Engineer: The target is bacterial small ribosomal subunit protein bS20: MAHHKSAIKRIRTEQKARSRNRYYKRRVKEAIKSVLSSQNKEEALENFKRTVSLLDKLVNKRIFHRNKAANRKAKLARYINSLEQ

The starting nanobody is: QVQLVESGGGLVQAGGSLRLSCAASGFTDDNYHFAWFRRAPGKEREFVAAILSIFDTWFYTDSVKGRFTISRDHAKNTVSLQMNSLRPEDTAVYYCAARKQGLANKDPEAYKYWGQGTRVTVSA

Backbone model:
């Protein structure tokens, strides 16, 4: 016989974790969009700094993988740098 | 030589659907953003939707969110606009546009390449 109260607690903990991960994944997508929708480079750099800060925070919280965050930062940086040419 | 050719316009009843297609020939690398703009009679060009070459990113003007879907097929070099739940106020000439990667992606002045347009009429 399964331990009903223990199983319910585990399910609720997993649902909270999934909801929080979806929230932060959406926040990352929105941050990247803000960089790409910027009107000028000055605005793009401001949005980039906020995106980097968010990604670093999420890596520290272990919500976002370190290598994935680094790849996104590098790709955004290259995009912004190409705009000066 | 780059070229954009729109198709799929026509007459449709309110609440109906249309799918616009944009054949994008001569765009040899993945450094281009694509967008749909529209111009209603007597009005300026209006941003509708954009699909960017990076991060699978797309934007919509607020009045079409949830009704229109922009997509890109790299193998066929086409950009599509699926338009559902059409309203009379969606009546316009729809233009496909392209630009090299950059900023101000909702601004028609940022786009260098334009198609000739396809007419969409939504009857009440």
């Amino acid at each position: 016989m399964a331990h009903h109260k223990s199983a319910i607690k585990r399910i609720r903990t997993e649902q909270k974790a999934r909801s929080r991960n979806r929230y932060y994944k959406r926040r990352v997508k929105e941050a990247i969009k803000s960089v790409l929708s910027s009107q000028n480079k000055e605005e793009a750099l401001e949005n980039f700094k906020r995106t980097v800060s968010l990604l670093d925070k999420l890596v520290n919280k272990r919500i976002f993988h370190r290598n994935k965050a680094a790849n996104r930062k590098a790709k955004l940086a290259r995009y912004i740098n190409s705009l000066e040419q | 030589q780059v070229q954009l050719v729109e198709s799929g316009g026509g007459l449709v009843q309110a609440g109906g659907s249309l799918r616009l297609s944009c054949a994008a020939s001569g765009f040899t690398d993945d450094n281009y953003h694509f967008a749909w703009f529209r111009r209603a009679p007597g009005k300026e060009r209006e941003f509708v939707a954009a699909i960017l070459s990076i991060f699978d990113t797309w934007f919509y003007t607020d009045s079409v969110k949830g009704r229109f879907t922009i997509s890109r097929d790299h193998a066929k070099n086409t950009v599509s606009l699926q338009m559902n739940s059409l309203r009379p106020e969606d009546t316009a000439v729809y233009y496909c546009a392209a630009r090299k990667q950059g900023l101000a992606n909702k601004d028609p002045e940022a786009y260098k390449y334009w198609g000739q347009g396809t007419r969409v009429t939504v009857s009440a």

Analyst: All structures and binding changes here come from a computational model, not from measurement.

Engineer: Numbering sequentially along each chain, what does L52→D in the binder's CDR2 do?

Analyst: It is predicted to impair binding. L52 rests against target L36, and the mutant cannot be placed reliably on the target. A charged carboxylate probably makes a poor partner for that leucine.

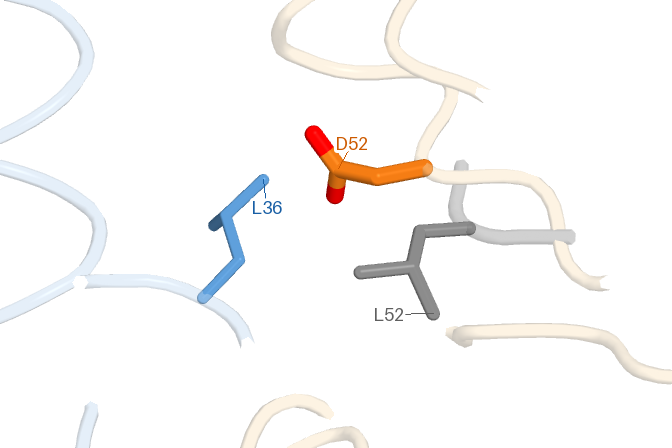
L52→D beside target L36, with the old side chain gray, the new one orange and target residues blue. The close-ups each come from a single predicted structure, whose polar contacts are dashed; the discussion ignores those that don't recur across predictions.

Engineer: What about T57→W in the same loop?

Analyst: Computed binding goes down. T57 lies against target K33 and L36. Tryptophan may be too bulky there, though the mutant has no dependable pose to confirm that.

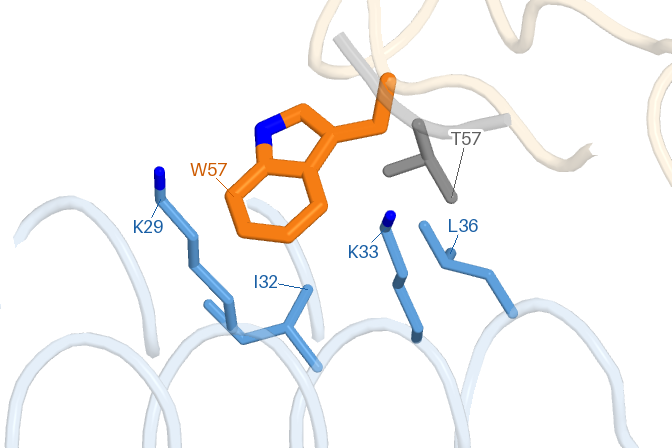
T57→W with target K29, I32, K33 and L36.

Engineer: And F55→L/A104→L, in CDR2 and CDR3?

Analyst: The pair is computed to be favorable, and this mutant becomes the parent sequence. L55 keeps target I32 and R72 but loses K75 and L76. At binder position 104, the backbone hydrogen bond moves from target S38 to L36, and the packing from Q39 to S37.

Binder W58 now touches target K29, while binder L103 trades target A44 for L36 and gains a backbone hydrogen bond to Y79. Binder N105 loses its hydrogen bond to target L36. Neither substitution can take the credit from this mutant alone.

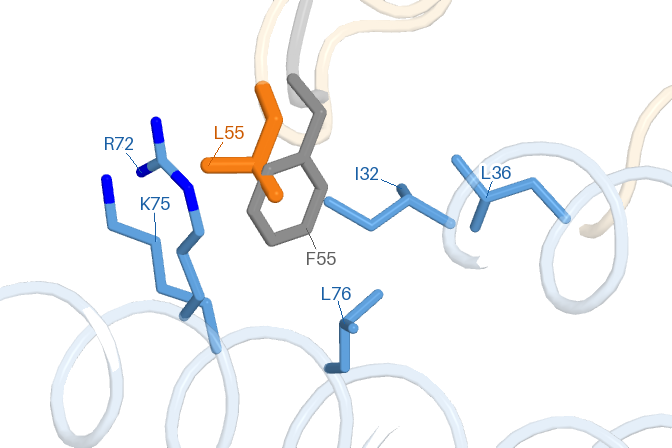
F55→L with target I32, L36, R72, K75 and L76.

Engineer: How does W58→D in CDR2 fare?

Analyst: It is predicted to improve binding, so D58 joins the parent sequence. Tryptophan leans on target K29, whereas aspartate forms salt bridges with K29 and K33 and keeps the backbone hydrogen bond to K33. A negative charge seems to suit these helical lysines better than an aromatic ring.

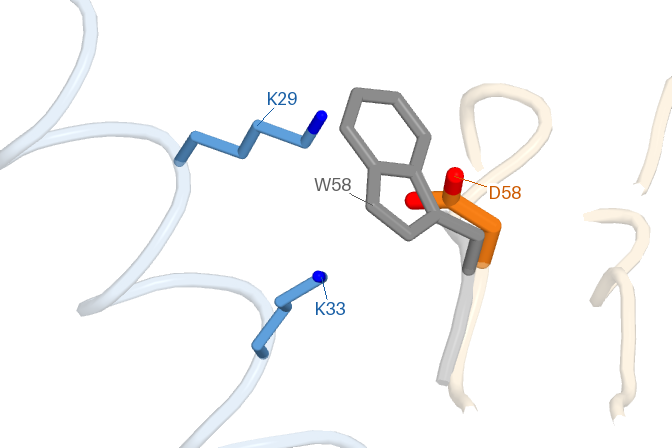
W58→D with target K29 and K33.

Engineer: What happens with L104→G in CDR3?

Analyst: Computed binding goes down. Glycine only grazes target S38, giving up the backbone bond to L36 and the contact with S37. Neighboring binder L103 loses target L36 and S38. Some contacts form elsewhere, but the extra flexibility may unsettle the loop.

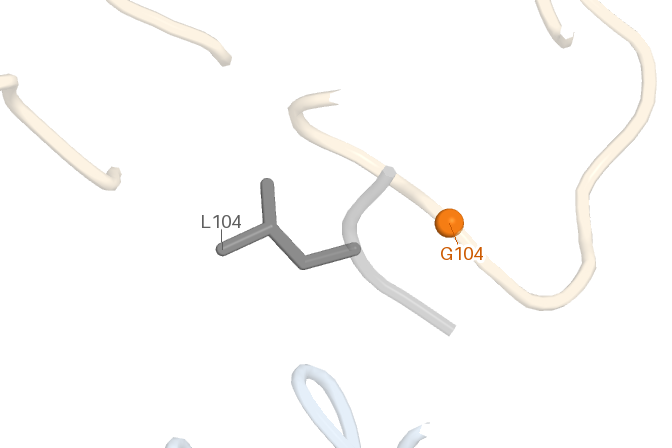
L104→G, with the old binder laid onto the new pose and no target residue close enough to draw.

Engineer: And L104→S?

Analyst: That is computed to be unfavorable too. Serine makes no lasting target contact, and binder L103 shifts as it does with glycine. This suggests that flexibility is not the whole explanation, and that leucine's bulk helps seat the loop.

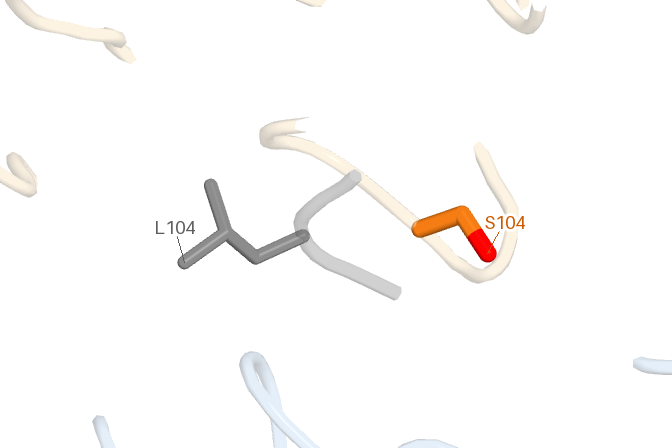
L104→S, with the old binder overlaid on the new pose and no target residue near enough to show.

Engineer: Back in CDR2, what does L55→G do?

Analyst: It is predicted to impair binding. Leucine touches target I32 and R72, while glycine holds on to nothing. Binder I54 picks up target L76, apparently too little to replace a side chain spanning those helical residues.

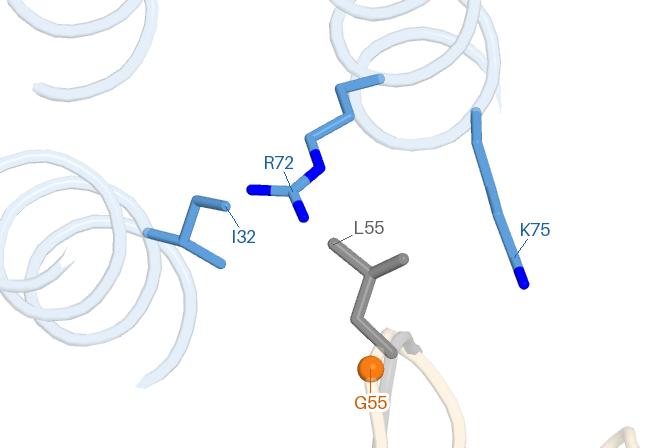
L55→G with target I32, R72 and K75.

Engineer: How about G102→P in CDR3?

Analyst: Computed binding goes down. Proline sits against target Y79 and L83, but glycine's backbone hydrogen bond to Y79 disappears, plausibly because proline has no amide hydrogen to donate. Binder Q101 also loses target Y79, and binder L103 loses target N40.

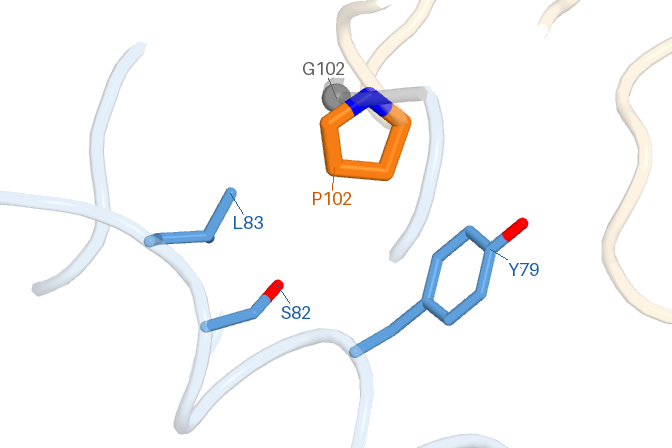
G102→P with target Y79, S82 and L83.

Engineer: What is the effect of F59→D in CDR2?

Analyst: It is computed to be strongly unfavorable. The phenylalanine covers target K33, L36 and S37, and no trustworthy pose emerges with aspartate. The interface probably depends on that broad nonpolar surface.

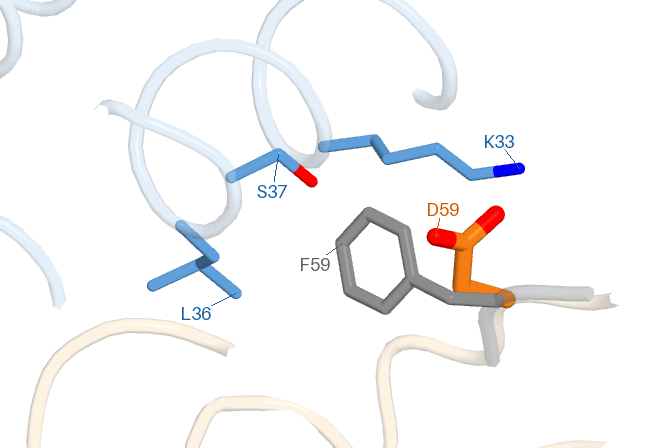
F59→D with target K33, L36 and S37.

Engineer: And D58→M/Q101→Y, across CDR2 and CDR3?

Analyst: Together they are predicted to impair binding. Methionine keeps the backbone bond to target K33 but cannot form the salt bridges with K29 and K33. Tyrosine retains glutamine's contact with target Y79 and adds S82. The lost charge is a plausible cause, though the substitutions are not tested separately.

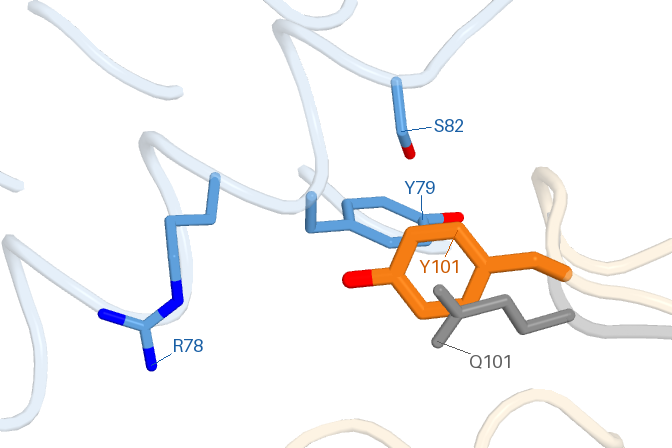
Q101→Y with target R78, Y79 and S82.

Engineer: What does G102→N do?

Analyst: Computed binding is essentially unchanged, and the parent sequence keeps glycine. Asparagine preserves the backbone bond to target Y79, and binder Q101 gains a hydrogen bond to target S82. A side chain seems acceptable here when the backbone bond survives.

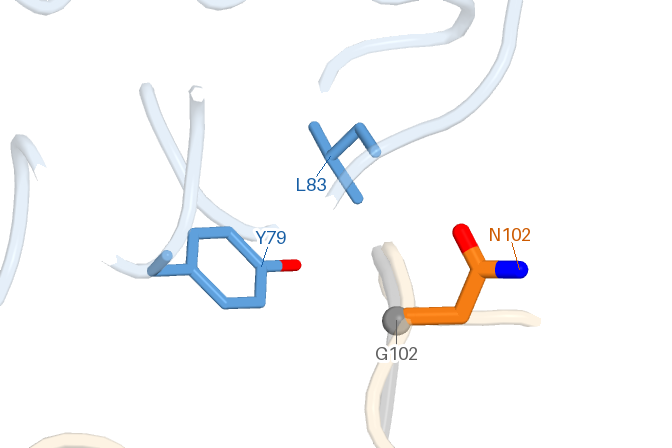
G102→N with target Y79 and L83.

Engineer: What about L55→F, restoring the starting residue?

Analyst: Computed binding goes up, and F55 enters the parent sequence. The ring keeps target I32 and R72 and regains K75 and L76, while binder I54 also reaches L76. Phenylalanine thus outranks leucine, which outranks glycine, consistent with fuller packing. By inference, the earlier paired gain comes from A104→L.

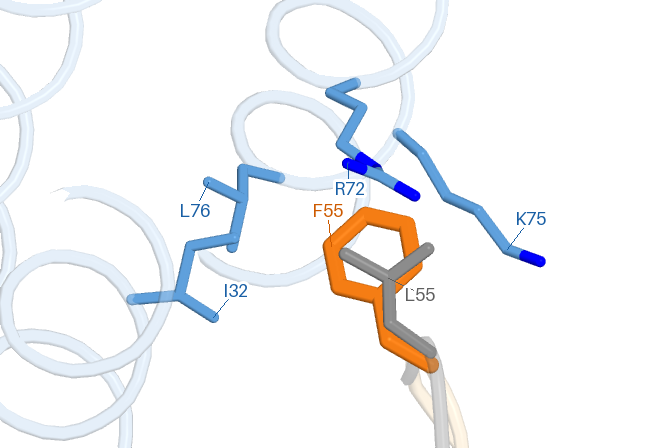
L55→F with target I32, R72, K75 and L76.

Engineer: How does G102→W/L103→S in CDR3 turn out?

Analyst: It is predicted to impair binding severely. Tryptophan lies against target R78 and Y79 but lacks glycine's backbone bond. Serine touches only target Y79, whereas leucine reaches L36, S38, N40 and L83. Either loss could matter, and this mutant cannot separate them.

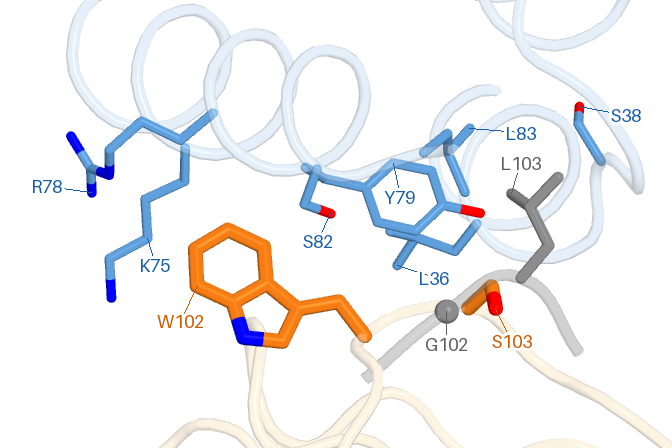
G102→W/L103→S with target L36, S38, K75, R78, Y79, S82 and L83.

Engineer: And S53→V in CDR2?

Analyst: It is computed to be about neutral, so serine stays. Either residue merely brushes target Y79, which may explain the indifference. Binder I54 loses target L76 at no evident cost.

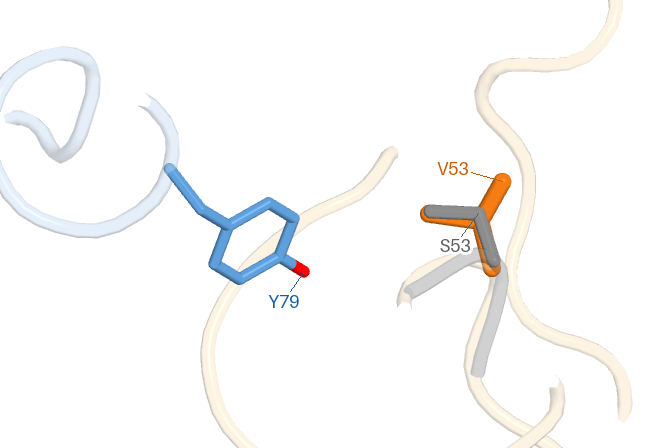
S53→V with target Y79.

Engineer: What happens with L103→I?

Analyst: Computed binding goes down sharply. Isoleucine keeps target L83, touches Q39 and has a backbone bond to Y79, but loses L36, S38 and N40. Binder I54 also slips off target L76. Since the two side chains are isomers, shape is the likely issue: branching next to the backbone may fit poorly against this target loop.

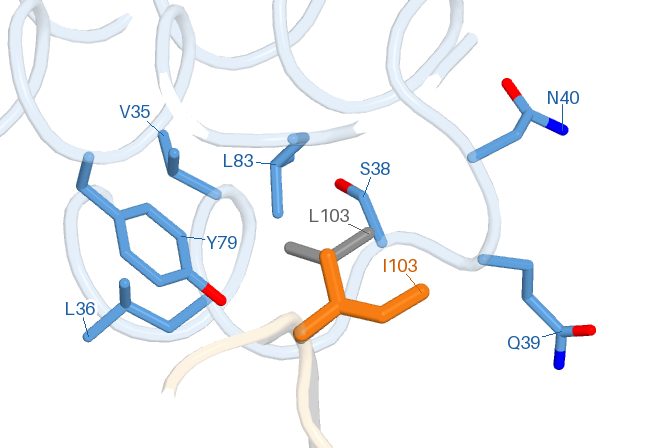
L103→I with target V35, L36, S38, Q39, N40, Y79 and L83.

Engineer: What does F59→D do now that the parent sequence carries F55?

Analyst: Again it is computed to be strongly unfavorable. Aspartate touches target K33 and forms a salt bridge with it, but abandons L36 and S37. Binder D58 loses its own bridge to that lysine, and binder L104 loses target S37. The new charge appears to displace an existing interaction while sacrificing packing.

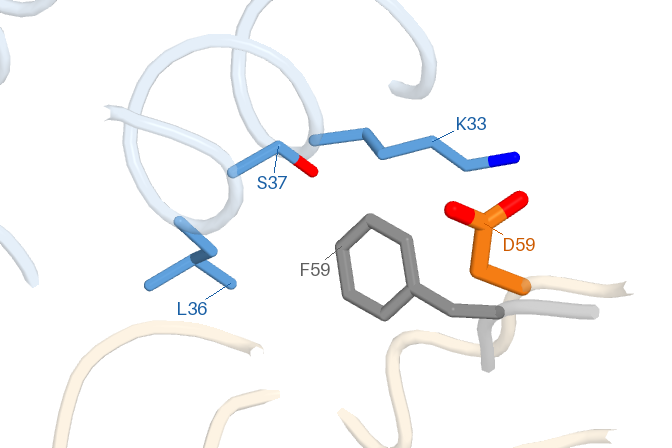
F59→D with target K33, L36 and S37.

Engineer: And the uncharged counterpart, F59→N?

Analyst: It is predicted to impair binding greatly. Asparagine only skims target K33 and S37, and both it and binder L103 are out of contact with target L36. That points to the missing ring, more than charge, as the shared problem.

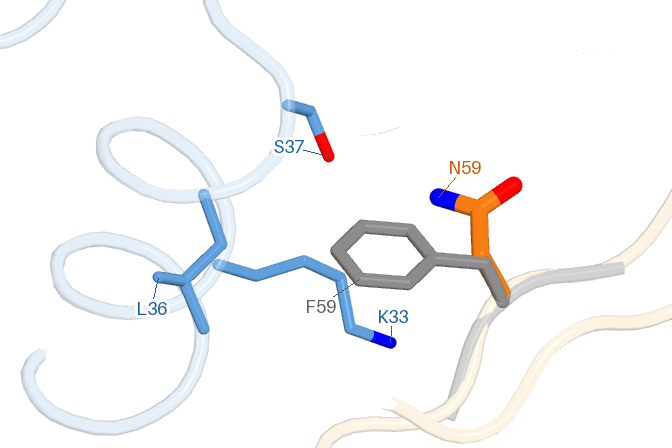
F59→N with target K33, L36 and S37.

Engineer: How does L52→N in CDR2 fare?

Analyst: Computed binding goes down steeply. Asparagine still meets target L36 and adds a hydrogen bond to Y79, but its neighbors rearrange. Binder I54 loses target L36 and L76 while gaining a backbone bond to K75, and binder F55 trades target R72 for L36 and Y79. A polar residue may disturb this nonpolar cluster, though the contacts do not clearly explain so large a drop.

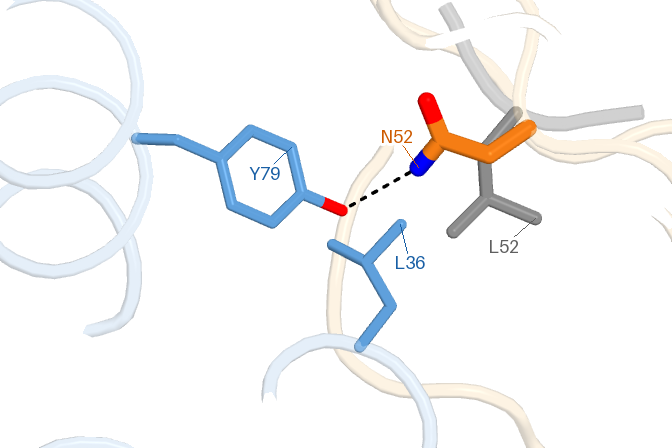
L52→N with target L36 and Y79.

Engineer: Which design is best overall?

Analyst: The one carrying W58→D/A104→L relative to the start: QVQLVESGGGLVQAGGSLRLSCAASGFTDDNYHFAWFRRAPGKEREFVAAILSIFDTDFYTDSVKGRFTISRDHAKNTVSLQMNSLRPEDTAVYYCAARKQGLLNKDPEAYKYWGQGTRVTVSA

It is predicted to bind far better than the starting nanobody, with moderate confidence in the modelled interface. In this final model, binder D58 bridges to target K33, but the K29 bridge is absent.

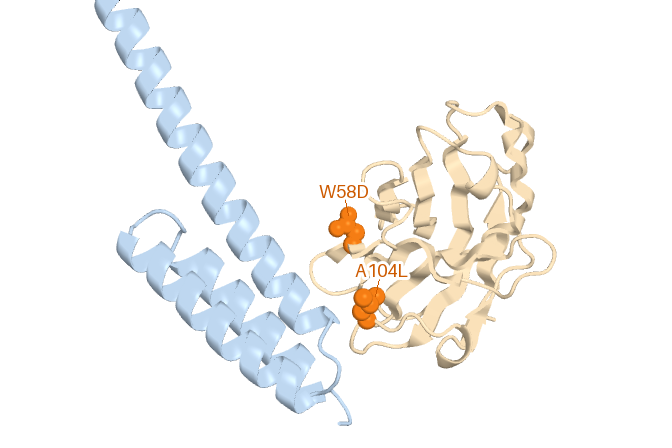
The whole final complex, with the target pale blue, the binder pale orange and the side chains from W58→D/A104→L as orange spheres.

Engineer: What does this target want from a binder?

Analyst: The predictions favor nonpolar packing around target L36, which binder L52, I54, T57, F59 and L103 surround. In CDR2, they favor leucine at 52, phenylalanine at 55 and 59, and an acidic residue at 58 beside target K33. In CDR3, they favor leucine at 103 and 104, and a residue at 102 whose backbone can bond to target Y79, such as glycine or asparagine. Binder position 53 accepts serine or valine.

They disfavor small polar or acidic residues at binder positions 52 and 59, glycine at 55, tryptophan at 57, proline at 102, isoleucine at 103, and glycine or serine at 104.